The target was a response regulator from Cyanophyceae, possibly a single domain of it: MSKRILVIEDEPSIRTYLQKVLQRAGYDTVAATDGEEGLQMVRTLMPDLVLCDVVMPKLNGYGVLDALRWDQSTAHIPFVFLSSKISPEEIEQGLCFGSDAYLTKPVDQKRLLKAVAAQLS

The starting design was an antibody Fv, its heavy chain (HC) and light chain (LC) each numbered sequentially: VH: QVQLVQSGAEVKKPGASVKVSCKASGYNFEFAYIHWVRQAPGQGLEWMGYIYPYDGSTKYNEKFKGKATMTSDTSASTAYMELSSLRSDDTAVYYCARMTLKIGALDYWGQGTTVTVSS VL: DIVMTQSPSTLSASVGDRVTITCKASQSVGNFLAWYQQKPGKAPKLLISDASKLYSGVPSRFSGSGSGTEFTLTISSLQPDDFATYFCQQRQNRTFTFGQGTKLEIK

Predicted structure:
């Protein structure tokens, strides 16, 4: 069975780009447009990995990660942040908060696939 | 270096209140939980509740609802716990402790604050 | 509320012994369990998180195992520094409950 990746990204063009790249790489890719929808979809679909934007309306990426990590049924799911925030402090903050990896925008296809494959192996 | 420094020992009479402080340093105060844990003389550890400075949310052990009030001041990187209507069986050491979701456990503890309630 | 029961309450052992302490939960906590060491007059120190993850700086003679309702802390070769009280703690559903403690004494 192919691995399922949930993409949580509010910007439509970035969301479509990420889905296309991941689908062409052979992943079962689903997407959510905000953190609240994303959290609901994790609980319903139980993806093998979550790729989530940090800055989003309603429930942001930190809120999604917090909710998943407190629930023993989802706490194990690999979680990768996406962000236009590139400072070493912000990257370290995301990793310290509990993400498994942190990718900066714009997201290079090769870097994306390498990070996803590393978390799924 | 992560450090939690608590306010000093307190001696109180029954019916009084006390406010214990817990000043944090060496990390981003907003992004870690602060828990309060008590230990009565010769007894084990008892969880009282937490505050999450990021959004100000709290959760209390049912036993301490109405007894304990937990607050924080992000600009001072300080958490507070107020105990009201003190009784002699509130005599204990009170600890603050940090939790990040990365660790999922209480990885740094304050030195403890002894509160003594005597008639 | 989830009740955490440790056994034994007191354990006498000698330097070099292999020591095992058990913690049982009244209902499943998955792997949401931590172990702490406390010496008299001192704050507790974290040893193990998420049932089996050794905390940074903790000697490798400490290990944790188990999931669901039954957990163990093992010290493979007891050292003089290890005589202390040990507590397990669960964090299921944003609640936190400590076990009553196990006092490890020199024989």
């Amino acid at each position: 069975m192919s691995k399922r990746i949930l993409v949580i990204e509010d910007e439509p063009s970035i969301r479509t780009y990420l889905q296309k790249v991941l689908q062409r790489a052979g992943y079962d890719t689903v997407a959510a447009t905000d953190g609240e929808e994303g959290l609901q979809m994790v609980r319903t679909l139980m993806p093998d990995l979550v790729l989530c934007d940090v800055v989003m309306p309603k429930l942001n990426g930190y809120g999604v990660l917090d909710a998943l990590r407190w629930d023993q049924s989802t706490a194990h799911i690999p979680f990768v942040f996406l962000s236009s925030k590139i400072s070493p402090e912000e990257i370290e903050q995301g990793l310290c908060f509990g993400s498994d990896a942190y990718l900066t925008k714009p997201v290079d296809q090769k870097r994306l696939l390498k990070a996803v494959a590393a978390q799924l192996s | 270096q992560v450090q939690l420094v608590q306010s000093g020992a307190e001696v109180k009479k029954p019916g009084a209140s006390v406010k214990v402080s817990c000043k944090a340093s060496g990390y981003n105060f907003e992004f870690a939980y602060i828990h309060w844990v008590r230990q009565a003389p010769g007894q084990g550890l008892e969880w009282m509740g937490y505050i999450y400075p990021y959004d100000g949310s709290t959760k209390y052990n049912e036993k301490f609802k109405g007894k304990a009030t937990m607050t924080s001041d992000t600009s001072a990187s300080t958490a507070y716990m107020e105990l009201s209507s003190l009784r002699s069986d509130d005599t204990a050491v009170y600890y603050c402790a940090r939790m990040t979701l990365k660790i999922g456990a209480l990885d740094y503890w304050g030195q403890g604050t002894t509160v003594t309630v005597s008639s | 509320d989830i009740v955490m029961t440790q056994s034994p309450s007191t354990l006498s052992a000698s330097v070099g012994d292999r020591v095992t302490i058990t913690c049982k939960a009244s209902q499943s906590v998955g792997n949401f369990l931590a172990w702490y060491q406390q010496k008299p007059g001192k704050a507790p120190k974290l040893l193990i998180s998420d049932a089996s993850k050794l905390y940074s700086g903790v000697p490798s003679r400490f290990s944790g195992s188990g999931s669901g309702t039954e957990f163990t802390l093992t010290i493979s070769s007891l050292q003089p520094d290890d005589f202390a009280t040990y507590f397990c703690q669960q964090r299921q559903n944003r609640t936190f409950t400590f076990g009553q403690g196990t006092k490890l004494e020199i024989k």

All structures here were predicted, and every statement about binding was calculated from their interfaces rather than measured.

The first variant, LC F32->N in CDR-L1, sent computed binding sharply down from the starting design. The phenylalanine had lain against target W70, D71, Q72 and A75, where a helix runs out into a loop. With asparagine there, the Fv could not be placed reliably, so there were no new contacts to inspect. A small polar amide probably could not replace the broad surface that the ring had offered this patch.

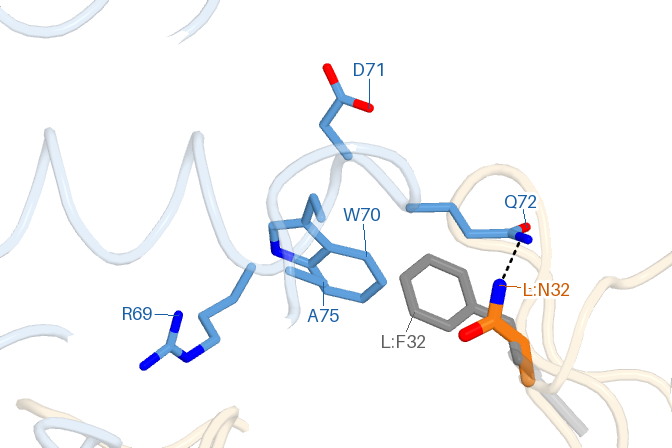
LC F32->N beside target R69, W70, D71, Q72 and A75, with the old side chain in gray, the new one in orange and target residues in blue. Each close-up shows one of several predicted models, with close polar atoms joined by dashes; some don't hold up in repeat predictions, and the text doesn't count them.

LC R91->M, in CDR-L3, was strongly disfavored by the calculation. The arginine had only grazed target R69 and W70, yet the methionine variant had no dependable docking geometry. Such light contact did not explain so large a loss. The arginine may have mattered within the Fv, perhaps by supporting the neighboring loops.

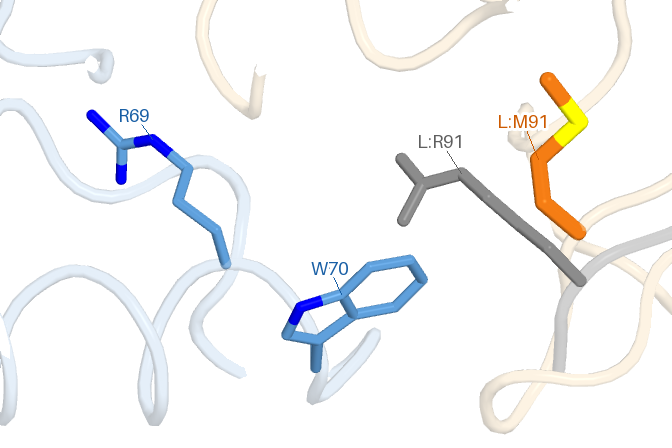
LC R91->M with target R69 and W70.

With HC K102->L in CDR-H3, computed binding stayed about level. The lysine had brushed the target stretch from L95 to G98, while the leucine settled against G98. Exchanging a charge for a small hydrophobic contact apparently made little net difference, and the starting design remained the parent.

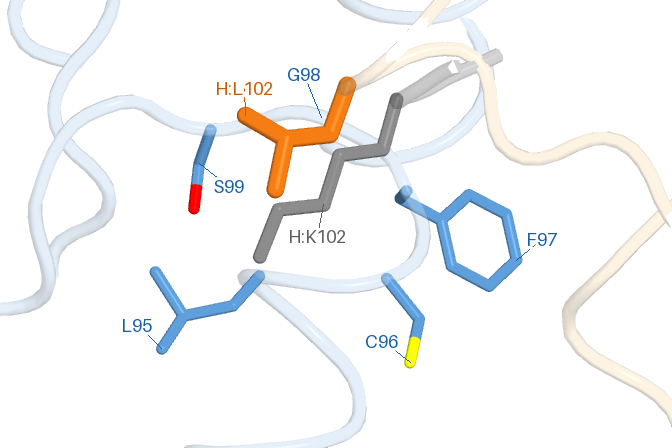
HC K102->L alongside target L95, C96, F97, G98 and S99.

The calculation was essentially indifferent to HC Y52->D in CDR-H2. The tyrosine had rested on target F97, whereas the aspartate gave up that contact and put a negative charge near target D66. Both changes would ordinarily be expected to cost something, so the contacts did not account for the result, although they suggested that tyrosine was not essential here. The mutation was not kept.

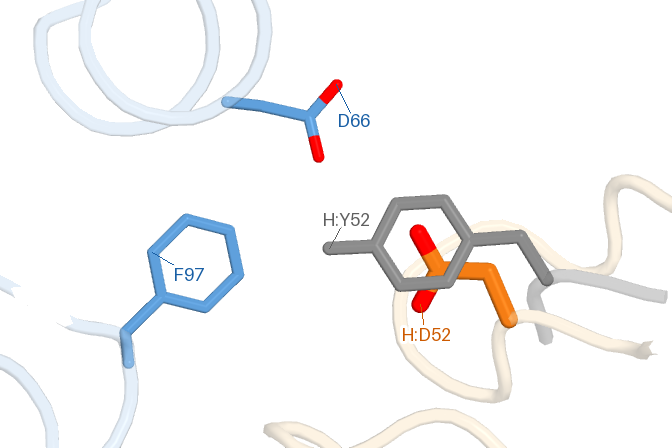
HC Y52->D near target D66 and F97.

Computed binding fell steeply with LC F96->W in CDR-L3. The phenylalanine had been one of the side chains, drawn from both chains of the Fv, that gathered around target W70. The tryptophan variant yielded no trustworthy complex. Aromatic character alone was evidently insufficient, and the larger indole may not have fitted the space that suited a phenyl ring.

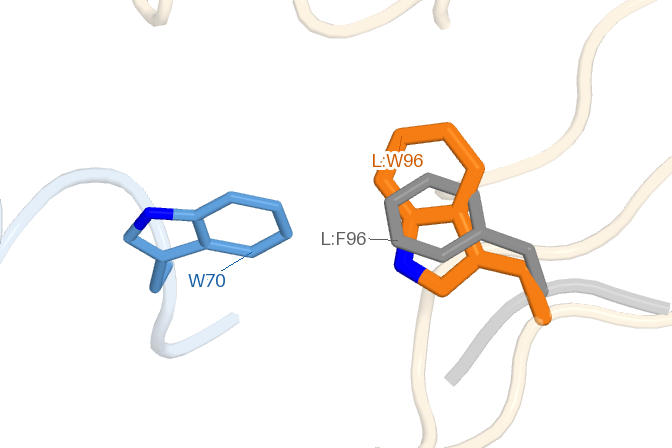
LC F96->W with target W70, the variant superimposed on the parent's pose.

LC R91->F put an aromatic ring at the CDR-L3 position tested earlier, and computed binding went far down. In place of the arginine's glancing approach to target R69 and W70, there was only an uncertain placement of the whole Fv. Since a flexible and a rigid hydrophobic residue had fared alike, the arginine's charge or hydrogen bonding seemed the likelier requirement, though its contacts with the target did not reveal why.

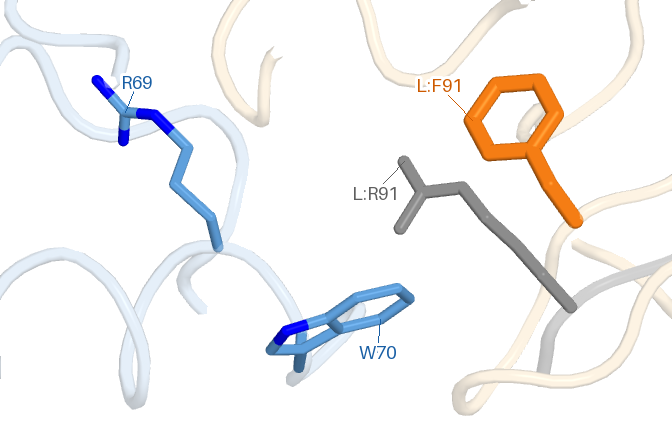
LC R91->F next to target R69 and W70.

LC F96->R, also in CDR-L3, was heavily disfavored in the calculation. The parent's ring had packed against target W70, and the prediction could not settle on a binding mode without it. Arginine can stack on an indole, but it is flexible and costly to bury. Taken with the tryptophan variant, this pointed to a site that needed both the size and the nonpolar character of phenylalanine.

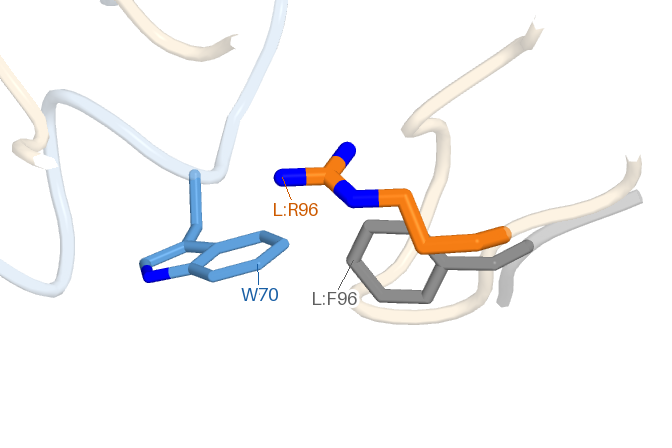
LC F96->R beside target W70.

After LC G30->S in CDR-L1, computed binding went down. The glycine's backbone had formed a hydrogen bond with target Q72, while the serine variant was modelled too uncertainly to assign contacts. Serine has the same backbone groups, so any effect on that bond would have been indirect. Glycine may have allowed a loop conformation, or a close approach, that a side chain hindered.

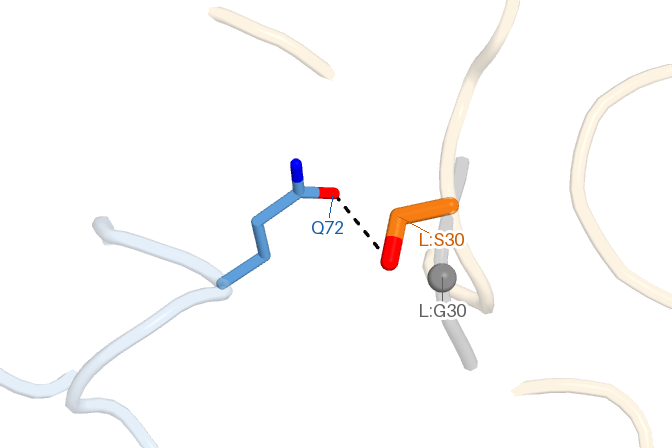
LC G30->S with target Q72.

HC Y33->N, in CDR-H1, brought a large drop in computed binding. The tyrosine had hydrogen-bonded to target D66 and W70 while also leaning on W70, and no credible arrangement emerged for its replacement. Asparagine can make hydrogen bonds, but it was probably too short to reach the same partners on the target helix, and it had no ring to lay against the indole.

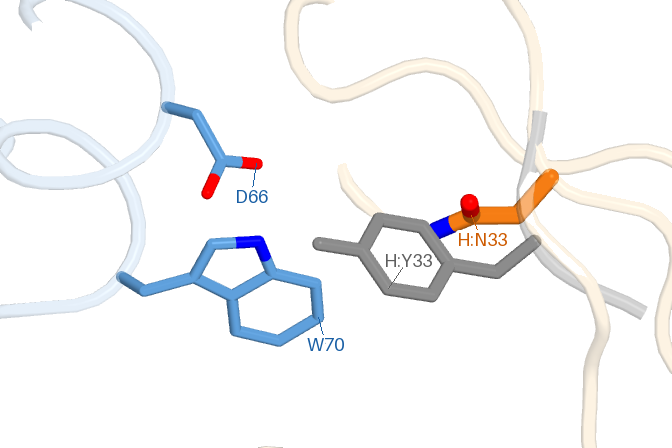
HC Y33->N near target D66 and W70.

The calculation also strongly disfavored LC R94->Y in CDR-L3. The arginine had made a salt bridge with target D66 and lain along W70, whereas the tyrosine left the orientation of the Fv unresolved. Loss of the charge pair may have contributed, as may the arrival of a rigid ring where a flexible chain had fitted beside W70. This variant could not separate the two effects.

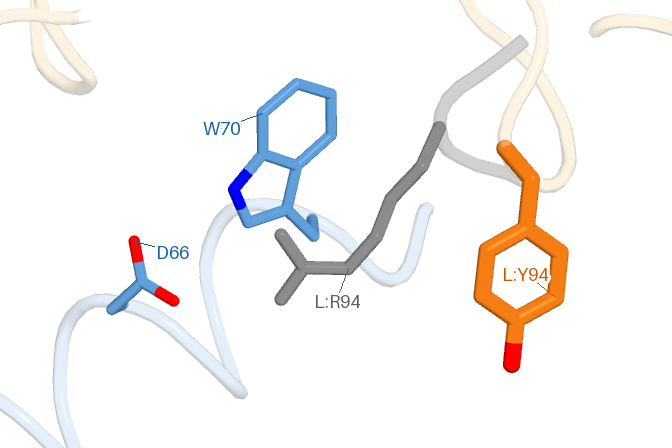
LC R94->Y with target D66 and W70, the variant overlaid on the parent's pose.

With HC Y52->F in CDR-H2, computed binding went up. The old and new rings both packed against target F97, so the contacts alone did not explain the gain. One reading was that the hydroxyl had been a liability next to a hydrophobic partner. That would also fit the neutral aspartate variant, which shed the hydroxyl but lost the useful ring with it. The HC F52 variant became the parent.

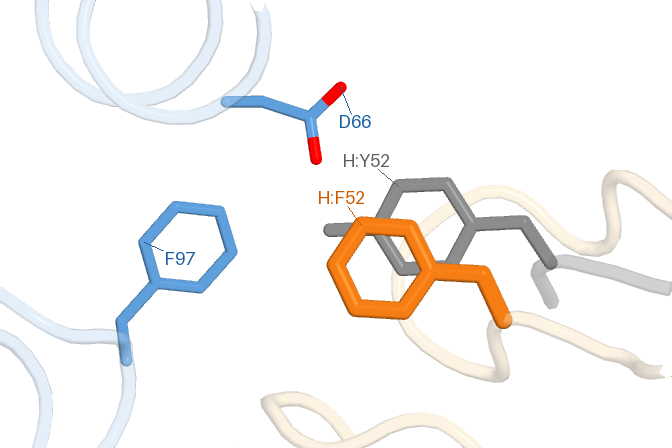
HC Y52->F beside target D66 and F97.

LC V29->S, in CDR-L1, left computed binding much as it was in the new parent. Valine and serine each made only marginal contact with target Q72. The side chain seemed to contribute little to the interface, whether nonpolar or polar, and the valine was retained.

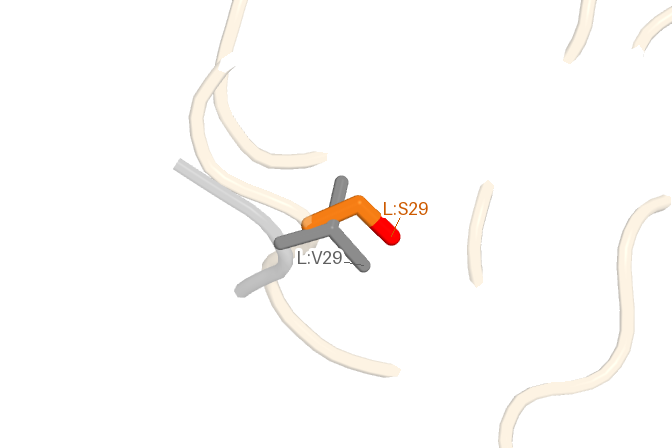
LC V29->S, with no target residue near enough to be drawn.

At the adjacent CDR-L1 position, LC G30->N lowered computed binding greatly. In this parent the glycine only skimmed target Q72. The asparagine packed against Q72, and HC N28 picked up a contact with target Q93, so the added contacts gave no account of the loss. Serine had also been disfavored here, in the earlier parent, which supported the inference that the loop depended on glycine's small size or backbone freedom.

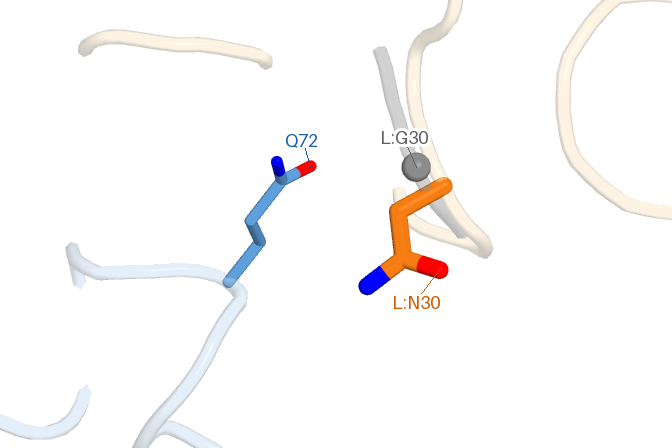
LC G30->N next to target Q72.

HC L101->W, in CDR-H3, was strongly favored by the calculation. The leucine had sat against target D66, R69, W70 and F97. The tryptophan kept the packing on R69, W70 and F97, hydrogen-bonded to D66, and formed a main-chain hydrogen bond with the backbone of F97. Next door, HC T100 gained a hydrogen bond to the backbone of target C96 and came to rest on F97.

In exchange, HC F31 lost its contact with target F97 and LC R94 lost its salt bridge to D66, so that charge pair was dispensable in this setting. An indole combines a broad hydrophobic face with a hydrogen-bond donor, which plausibly suited a patch of aromatic and charged residues and helped seat CDR-H3 against the target backbone. The mutation was carried forward with HC F52.

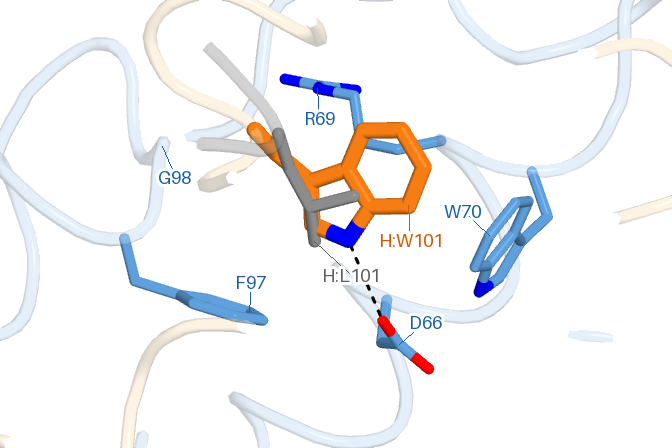
HC L101->W among target D66, R69, W70, F97 and G98.

On that parent, HC M99->W in CDR-H3 drove computed binding a long way down. Methionine and tryptophan both touched target W70, but the surroundings changed. HC T100 lost its hydrogen bond to target C96 and its packing on F97, and HC W101 lost its backbone bond with F97. Renewed contact of HC F31 with F97 and packing of HC W101 on D66 did not compensate. The bulkier residue had probably pushed the loop out of its new seating, and the methionine stayed.

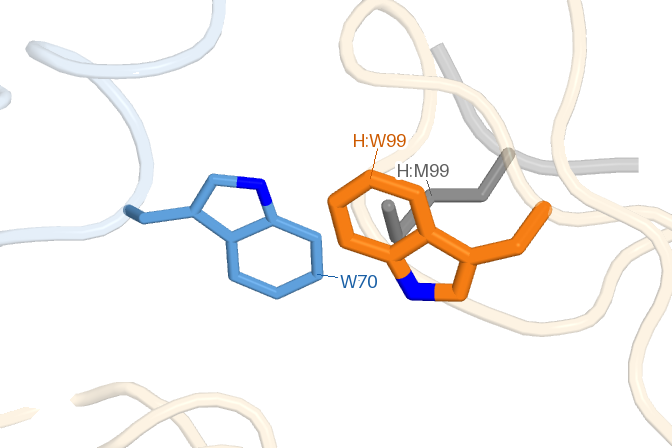
HC M99->W beside target W70.

The best design overall was HC Y52->F + HC L101->W, with a confidently predicted interface and computed binding far above that of the start: VH: QVQLVQSGAEVKKPGASVKVSCKASGYNFEFAYIHWVRQAPGQGLEWMGYIFPYDGSTKYNEKFKGKATMTSDTSASTAYMELSSLRSDDTAVYYCARMTWKIGALDYWGQGTTVTVSS VL: DIVMTQSPSTLSASVGDRVTITCKASQSVGNFLAWYQQKPGKAPKLLISDASKLYSGVPSRFSGSGSGTEFTLTISSLQPDDFATYFCQQRQNRTFTFGQGTKLEIK

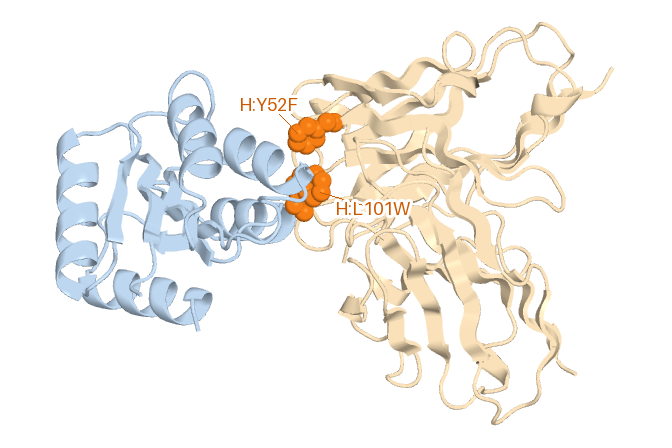
The whole final complex, with the target in pale blue, the binder in pale orange and the side chains of HC F52 and HC W101 as orange spheres.

The predictions favored a binder that closely surrounded target W70 and also engaged D66 and the region around F97. In the final model, W70 was enclosed by HC Y33, Y50, M99 and W101 together with LC F32, R94 and F96. The preferred side chains were a tyrosine at HC 33 and a tryptophan at HC 101, each able to pack on W70 and hydrogen-bond to D66, along with phenylalanines at LC 32 and LC 96, a flexible methionine at HC 99 and an arginine at LC 94. Toward target F97, the calculation favored a plain phenyl ring at HC 52 and a CDR-H3 lying close enough to hydrogen-bond with the target backbone at C96 and F97.

The predictions argued against trading the rings at HC 33 or LC 32 for a small amide, enlarging HC 99 or LC 96 to tryptophan, or placing arginine at LC 96. They also favored keeping LC G30 and LC R91, sparse as their contacts were, whereas LC 29 and HC 102 each tolerated the one substitution tried. Extra bulk improved computed binding only at HC 101, where it came with new hydrogen bonds to the target.